The starting design is a 68-residue minibinder that sits against an acidic, largely helical stretch of the coiled-coil protein SlyX from Paenibacillus.

Target: MSFEDQVAMILRQANRSAISTEALIQKIDTTLNHLIERLIQTGTQATVDRREETSPHTWEVTVGDFSFVLFSSDILEAAEDNEDYIEAVVEELFIQELEHAVSGE

Starting design: SSEEEEILKEEFGFEGRPMSEKLKKRLMILYLRRKIAELGLPEDSPEYQAKMARIAELQAEIAELKAQ

In silico complex, binder last:
């Protein structure tokens, strides 16, 4: 295998890793929007606003008079970069951060 | 515990999937929150207080693991 072939293999792996991370971030976003929609359907005021641009990605969440921020790095760490755990992890972290916001912590 | 692992398999359907101890604890917290809501447990009941105490214990254990 040539030096050039070894470099190409490394770059392909880096690209696959970046695509995989972007897919996980999209699943977080979809999950949060579903949670917000469920709250709205029960009469709770709620919003989510995805903040582009910085690493890690963030979502600013409001529920009634309370707000908090969720970080993609915290969610991905908690889900261990595993797509299968993202929905449950996002729900639990959402509740945890809401509890903190309500308690003034 | 093997009882909690059975609960996680039944509640979340992650049978046979590898999970760290930290992730198991986080999912157990979510299960306990759902159970409190499902059963309509009053805040002054012993059952509510026991479940909330277990949640707090799991949260502390997760924080300990994150500090490693």
């Amino acid at each position: 295998m040539s030096f050039e072939d070894q470099v190409a293999m490394i770059l392909r792996q880096a690209n696959r890793s970046a695509i995989s991370t972007e897919a996980l971030i999209q699943k977080i976003d979809t999950t949060l929007n579903h949670l917000i929609e469920r709250l709205i359907q029960t009469g709770t005021q709620a919003t989510v606003d995805r903040r582009e641009e910085t690493s890690p990605h963030t979502w600013e969440v409001t529920v009634g008079d309370f707000s908090f921020v969720l970080f993609s790095s915290d969610i991905l760490e908690a889900a261990e970069d595993n797509e299968d755990y993202i929905e449950a992890v996002v729900e639990e972290l959402f509740i945890q951060e809401l509890e903190h916001a309500v308690s003034g912590e | 515990s093997s009882e909690e692992e059975e609960i996680l398999k039944e509640e979340f359907g992650f049978e046979g999937r590898p999970m760290s101890e930290k992730l198991k604890k986080r999912l157990m917290i979510l299960y306990l929150r759902r159970k409190i809501a499902e059963l309509g447990l009053p805040e002054d009941s012993p059952e509510y207080q026991a479940k909330m105490a277990r949640i707090a214990e799991l949260q502390a254990e997760i924080a300990e693991l994150k500090a490693q």

The binder's second helix lies along the target from Glu77 to Glu99, while the preceding loop covers the target's Asp84 and Tyr85. All structures and changes in binding described here are computed, not measured. Each variant is compared with the reference, the best design so far. Replacements are always in the binder, and residues numbered 77 or higher belong to the target.

How does Ile29Lys affect the thermodynamic favourability of binding?

Result: It is predicted to stay about the same. Lysine keeps isoleucine's packing against the target's Glu92, adding a salt bridge to it and a hydrogen bond to Gln96. The cost of desolvating and ordering lysine may cancel these gains. Ile29 stays.

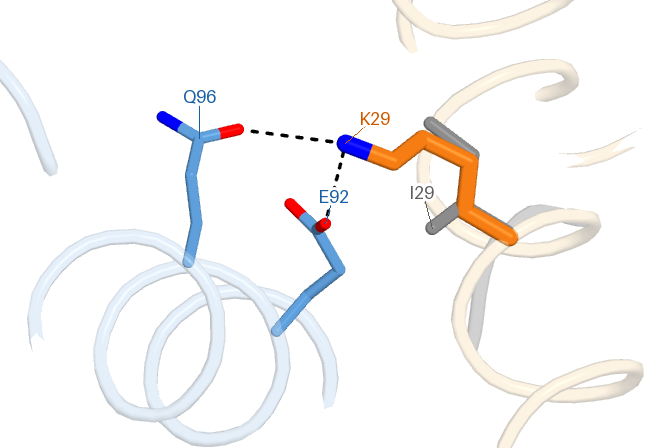
Ile29Lys beside Glu92 and Gln96, with the old side chain gray, the new one orange and target residues blue. Here and below, any dashes link polar atoms that lie close in one sampled model; the text counts only contacts that most of the models share.

Should Leu30His/Arg33His worry or encourage us?

Result: Binding is predicted to worsen greatly. In the reference, Leu30 rests on the target's Ala88, Glu91 and Glu92, while Arg33 pairs with Glu92 and Glu99 and touches Ile95. The variant cannot be placed reliably. Lost nonpolar packing and lost charge could both contribute.

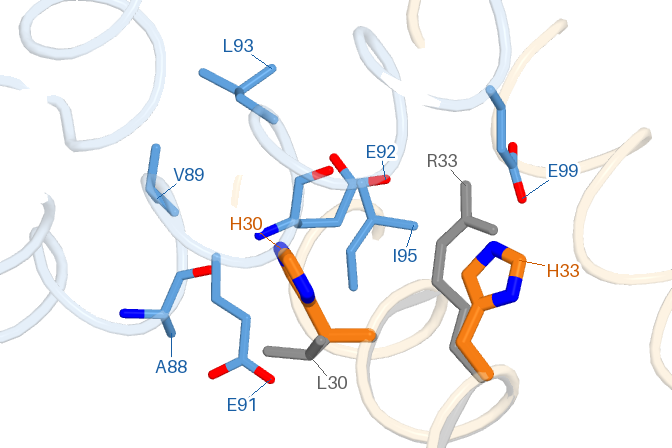
Leu30His/Arg33His laid onto the earlier pose, near target Ala88, Glu91, Glu92 and Glu99.

Is binding to the target worse or better with Arg17Met?

Result: Better, by prediction. This loop residue gives up its salt bridge to the target's Asp84 but now packs against Tyr85 as well as Asp84. Covering the aromatic ring may be worth more than the charge pair. This variant becomes the reference.

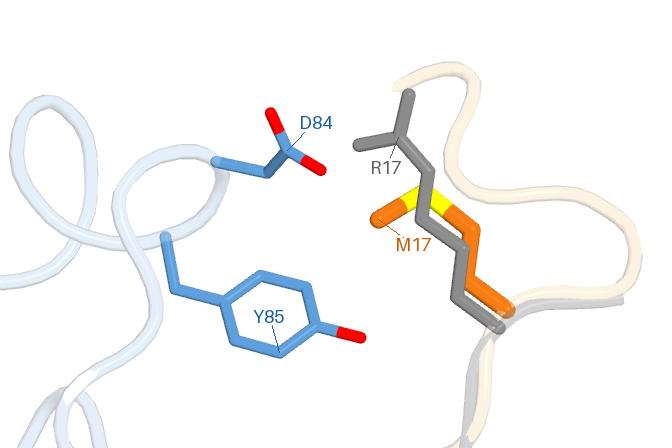
Arg17Met beside target Asp84 and Tyr85.

Is binding enhanced by Leu30His alone?

Result: No, predicted binding is greatly diminished. Of leucine's three target partners, histidine keeps only Ala88. The binder's Leu27 gains contact with Tyr85, but Met17 loses its packing and Pro18 its backbone hydrogen bond, suggesting that a poor fit in the helix disturbs the loop too.

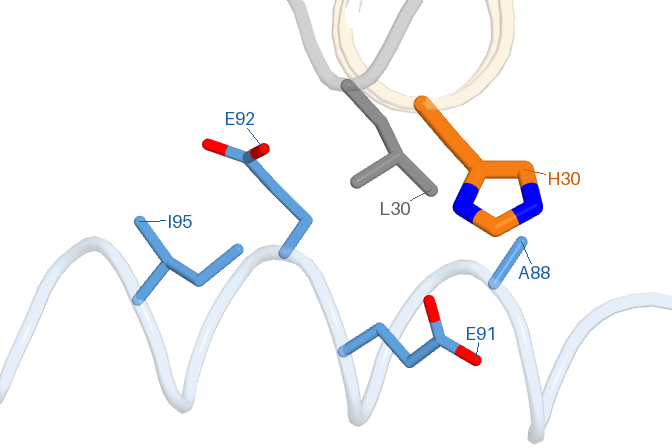
Leu30His among target Ala88, Glu91, Glu92 and Ile95.

Does binding rise after Leu30Lys?

Result: No, it is computed to fall steeply, and no dependable pose emerges. A positive charge might seem suited to the target's Glu91 and Glu92, but leucine probably uses their nonpolar carbons, together with Ala88, as a packing surface.

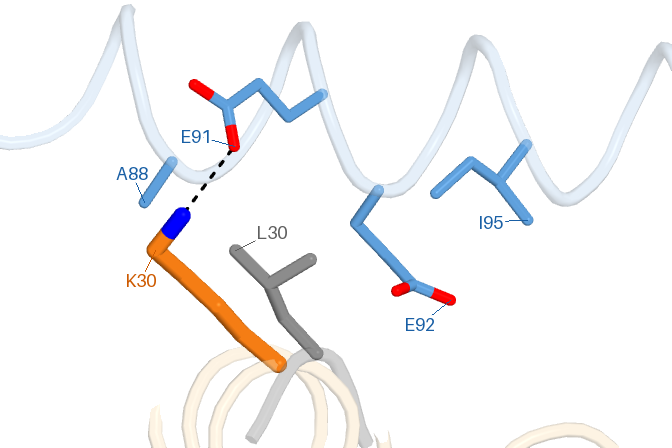
Leu30Lys among target Ala88, Glu91, Glu92 and Ile95.

Does the Arg33Glu variant lose or gain affinity relative to the reference?

Result: It loses much of its predicted affinity. Its placement is uncertain, but an acid where arginine bridges the target's Glu92 and Glu99 would be expected to turn attraction into repulsion.

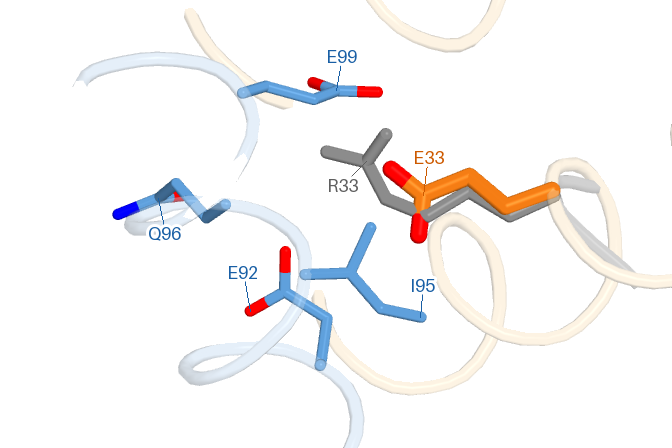
Arg33Glu laid onto the earlier pose, near target Glu92, Ile95, Gln96 and Glu99.

What happens to the favourability of binding with Arg34His/Lys66Glu?

Result: It goes down sharply in the prediction, with no trustworthy pose. Arg34 normally forms a salt bridge with the target's Glu91, while Lys66, in the third helix, only grazes Glu77. Both replacements make the binder less positive against an acidic surface, so either could contribute.

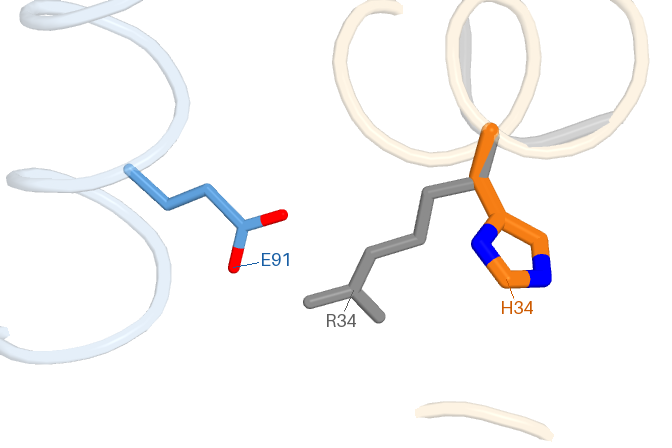
Arg34His laid onto the earlier pose, near target Glu91.

Is Leu23Ile/Arg26Ile cause for concern or for optimism?

Result: Binding is predicted to become far weaker. In the reference, Leu23 lies against the target's Glu80 and Tyr85, and Arg26 against Ala78. Isoleucine branches close to the backbone and may fit these helical sites poorly, though the variant's contacts remain unresolved.

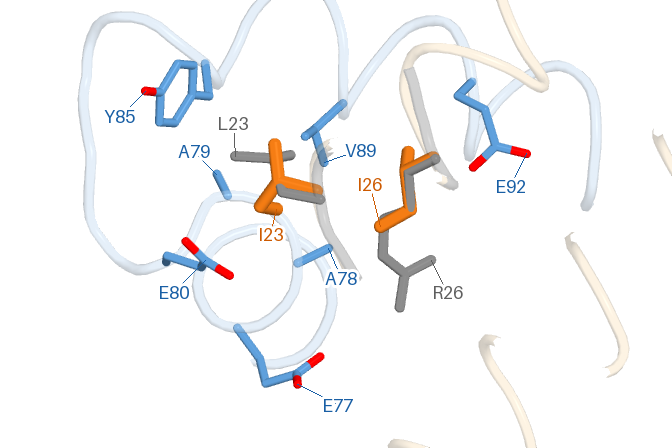
Leu23Ile/Arg26Ile laid onto the earlier pose, near target Ala78, Glu80, Tyr85 and Glu92.

Is binding worse or better with Lys22Ala/Met28Phe?

Result: Better, as modelled. Alanine removes Lys22's salt bridge to the target's Glu77, and position 28 has no lasting target contact before or after. The contacts do not explain the gain, and neither replacement can be credited alone. Both join the reference.

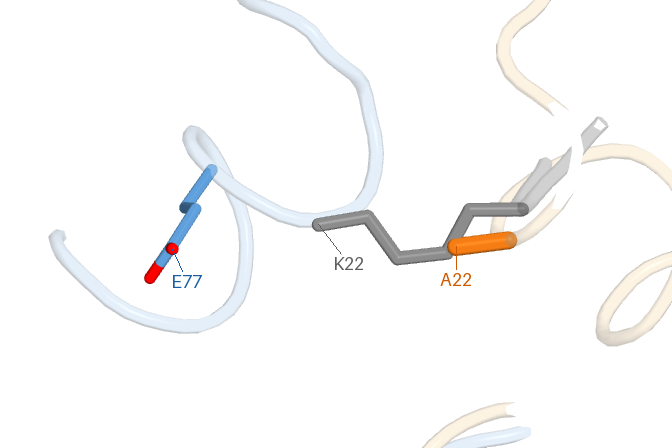
Lys22Ala beside target Glu77.

Does the Leu30Tyr variant enhance binding?

Result: No, modelled binding is greatly diminished. Tyrosine keeps the target's Ala88 and Glu91 but trades Glu92 for Glu87. The binder's Leu23 and Leu27 gain packing, while Phe12, Phe14 and Met17 each lose some. The larger ring appears to shift how the binder sits.

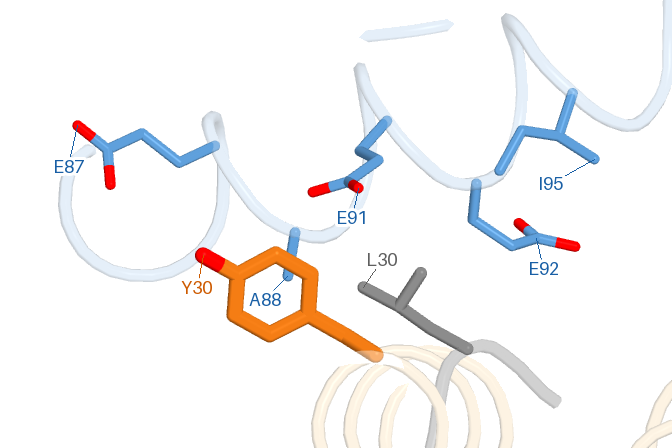
Leu30Tyr among target Glu87, Ala88, Glu91 and Glu92.

Does binding rise with Leu8Val?

Result: Yes, it is predicted to rise. Neither side chain at this first-helix position stays in contact with the target, so the interface offers no direct explanation. Val8 is carried forward.

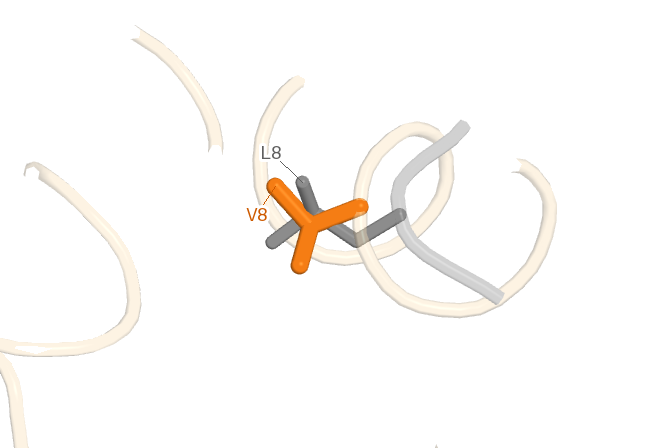
Leu8Val, with no target residue close enough to draw.

Relative to the reference, does Lys9Arg lose or gain affinity?

Result: It gains predicted affinity. The charge is unchanged, and neither residue consistently touches the target. An effect on the binder's own first helix is possible, but the contacts give no reason. Arg9 joins the reference.

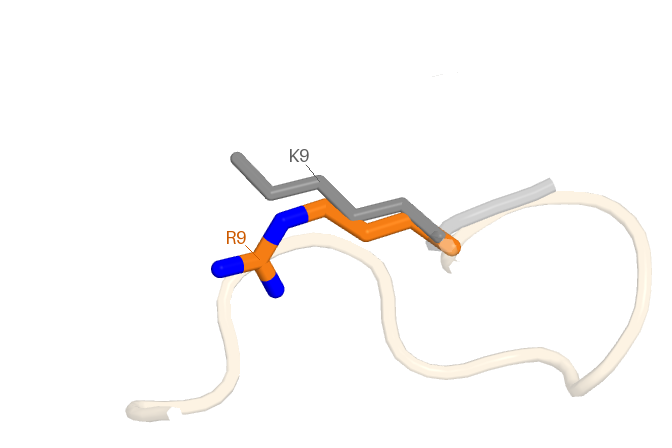
Lys9Arg, with no target residue close enough to draw.

How is the favourability of binding affected by Leu23Tyr?

Result: It is computed to drop sharply. Tyrosine still meets the target's Tyr85 but exchanges Glu80 for Ala88. The binder's Ser20 gains a backbone hydrogen bond to Tyr85, yet Phe12 and Phe14 lose their packing, perhaps crowded out by the new ring.

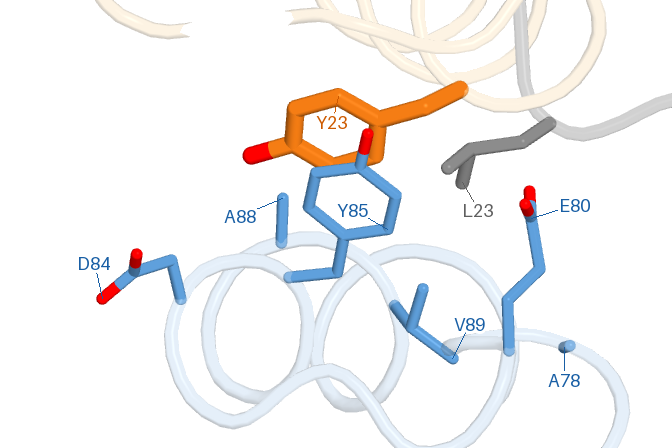
Leu23Tyr near target Glu80, Asp84, Tyr85 and Ala88.

Should we welcome Phe14Ile/Leu27Met or be wary of it?

Result: Binding is predicted to worsen greatly. Ile14 keeps phenylalanine's contact with the target's Tyr85 but loses Asp84. Met27 reaches Tyr85, whereas leucine only brushes Ala88, and the binder's Ser20 loses its backbone hydrogen bond to Glu80. The loop seems less well seated, though either replacement could be responsible.

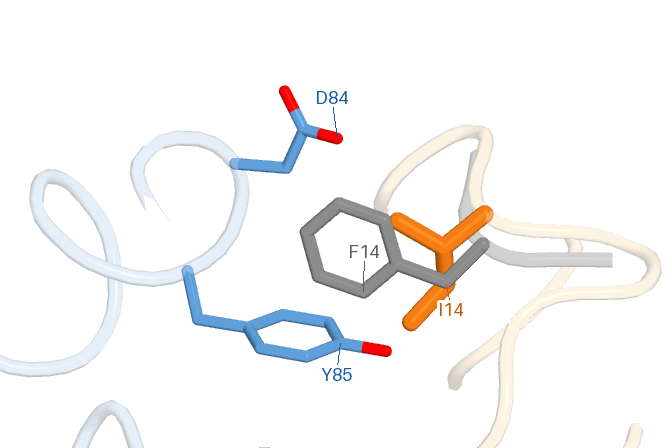
Phe14Ile beside target Asp84 and Tyr85.

Is binding worse or better with Met17Tyr?

Result: Neither; the prediction is essentially unchanged. Tyrosine covers the target's Asp84 and Tyr85 as methionine does and adds a hydrogen bond to Asp84, which may merely replace one with water. Met17 stays.

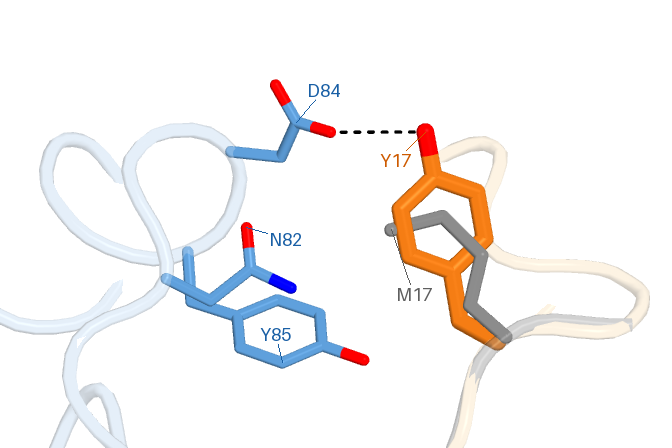
Met17Tyr beside target Asn82, Asp84 and Tyr85.

Is binding to the target enhanced by Leu30Trp?

Result: No, it is expected to be far weaker. No reliable pose is found, but tryptophan is probably too bulky for leucine's place against the target's Ala88, Glu91 and Glu92.

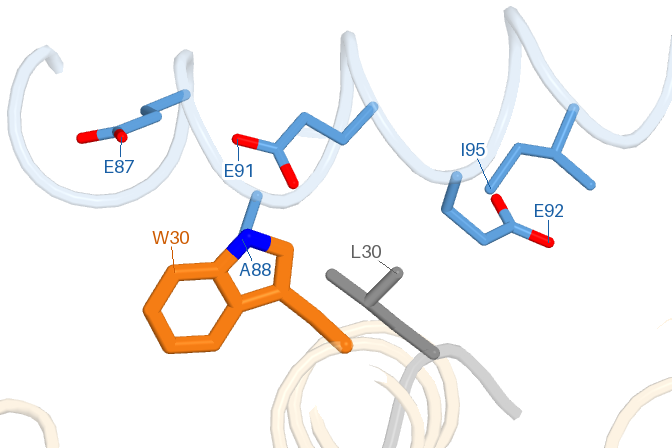
Leu30Trp among target Glu87, Ala88, Glu91 and Glu92.

Does binding rise after Phe14Met/Ile29Pro?

Result: No, predicted binding falls steeply, and the arrangement of the complex is uncertain. Methionine removes the ring that covers the target's Asp84 and Tyr85. Proline, lacking a backbone amide hydrogen, may distort the second helix where Ile29 meets Glu92. Their effects cannot be separated.

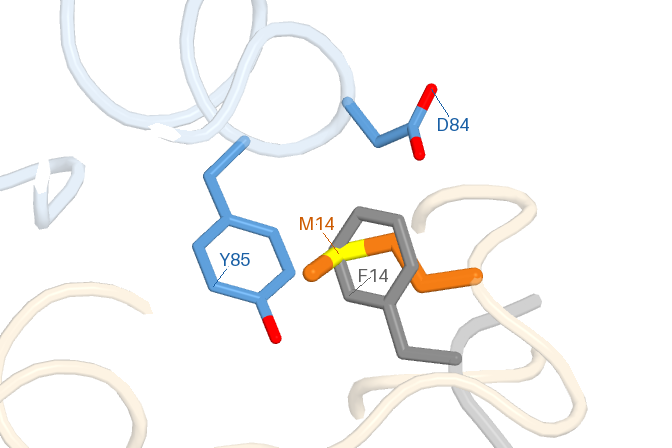
Phe14Met beside target Asp84 and Tyr85.

Can you tell whether Arg26Lys loses or gains affinity relative to the reference?

Result: It loses predicted affinity by a large margin. Arg26 lies across the target's Ala78, Val89 and Glu92 and forms a salt bridge with Glu92. Lysine keeps the charge yet yields no convincing pose, suggesting that arginine's reach and flat guanidinium group matter.

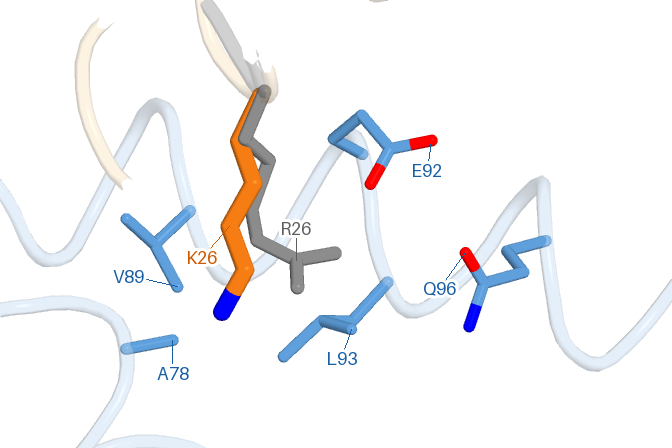
Arg26Lys laid onto the earlier pose, near target Ala78, Val89 and Glu92.

How does Leu23Met/Arg26Gly affect the favourability of binding?

Result: It goes far down in the prediction, leaving the binder's position in doubt. Glycine removes the side chain spanning the target's Ala78, Val89 and Glu92 and may loosen the helix. Methionine could also alter Leu23's fit against Glu80 and Tyr85.

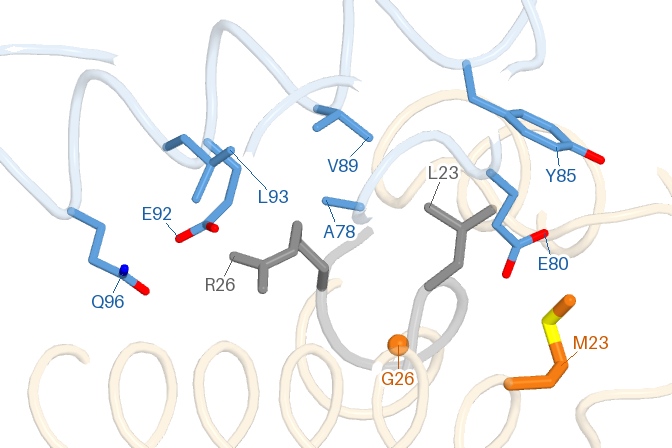
Leu23Met/Arg26Gly laid onto the earlier pose, near target Ala78, Glu80, Tyr85, Val89 and Glu92.

The best design overall carries Leu8Val/Lys9Arg/Arg17Met/Lys22Ala/Met28Phe. It is predicted to bind far better than the start, with a confidently modelled interface.

Final design: SSEEEEIVREEFGFEGMPMSEALKKRLFILYLRRKIAELGLPEDSPEYQAKMARIAELQAEIAELKAQ

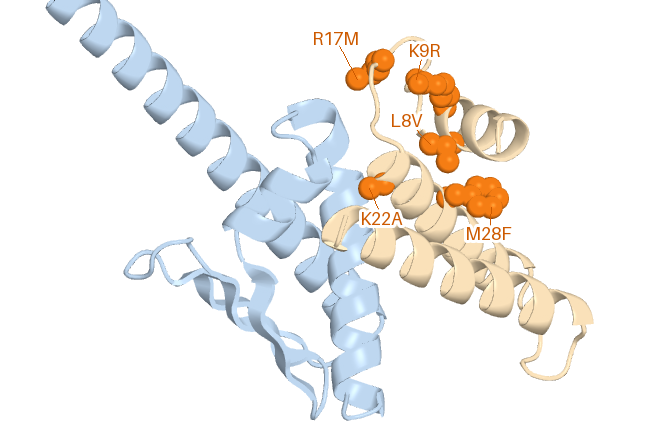
The final complex, with the target pale blue, the binder pale orange and side chains that differ from the start as orange spheres.

Against this target, the predictions favour close nonpolar packing around Tyr85 and Ala88, bordered by arginines that meet its glutamates. The binder's Phe12, Phe14, Met19, Leu23 and Leu30 supply that packing, and Pro18 and Ser20 secure the loop with hydrogen bonds. Position 17 prefers a side chain that covers both Asp84 and Tyr85, with methionine and tyrosine about equal. Arg26, Arg33 and Arg34 engage the target's Glu91, Glu92 and Glu99, and at position 26 charge alone is insufficient. Val8, Arg9 and the Ala22/Phe28 pair are also favoured, despite making no lasting target contact.

The predictions argue against rings or charge at position 30, tyrosine at 23, a shorter side chain at 26 and an acid at 33. Extra polar bonds at 17 or 29 bring no clear benefit. They favour keeping compact leucines at 23 and 30, the loop seated on the target's Tyr85, and arginines facing its acidic helix.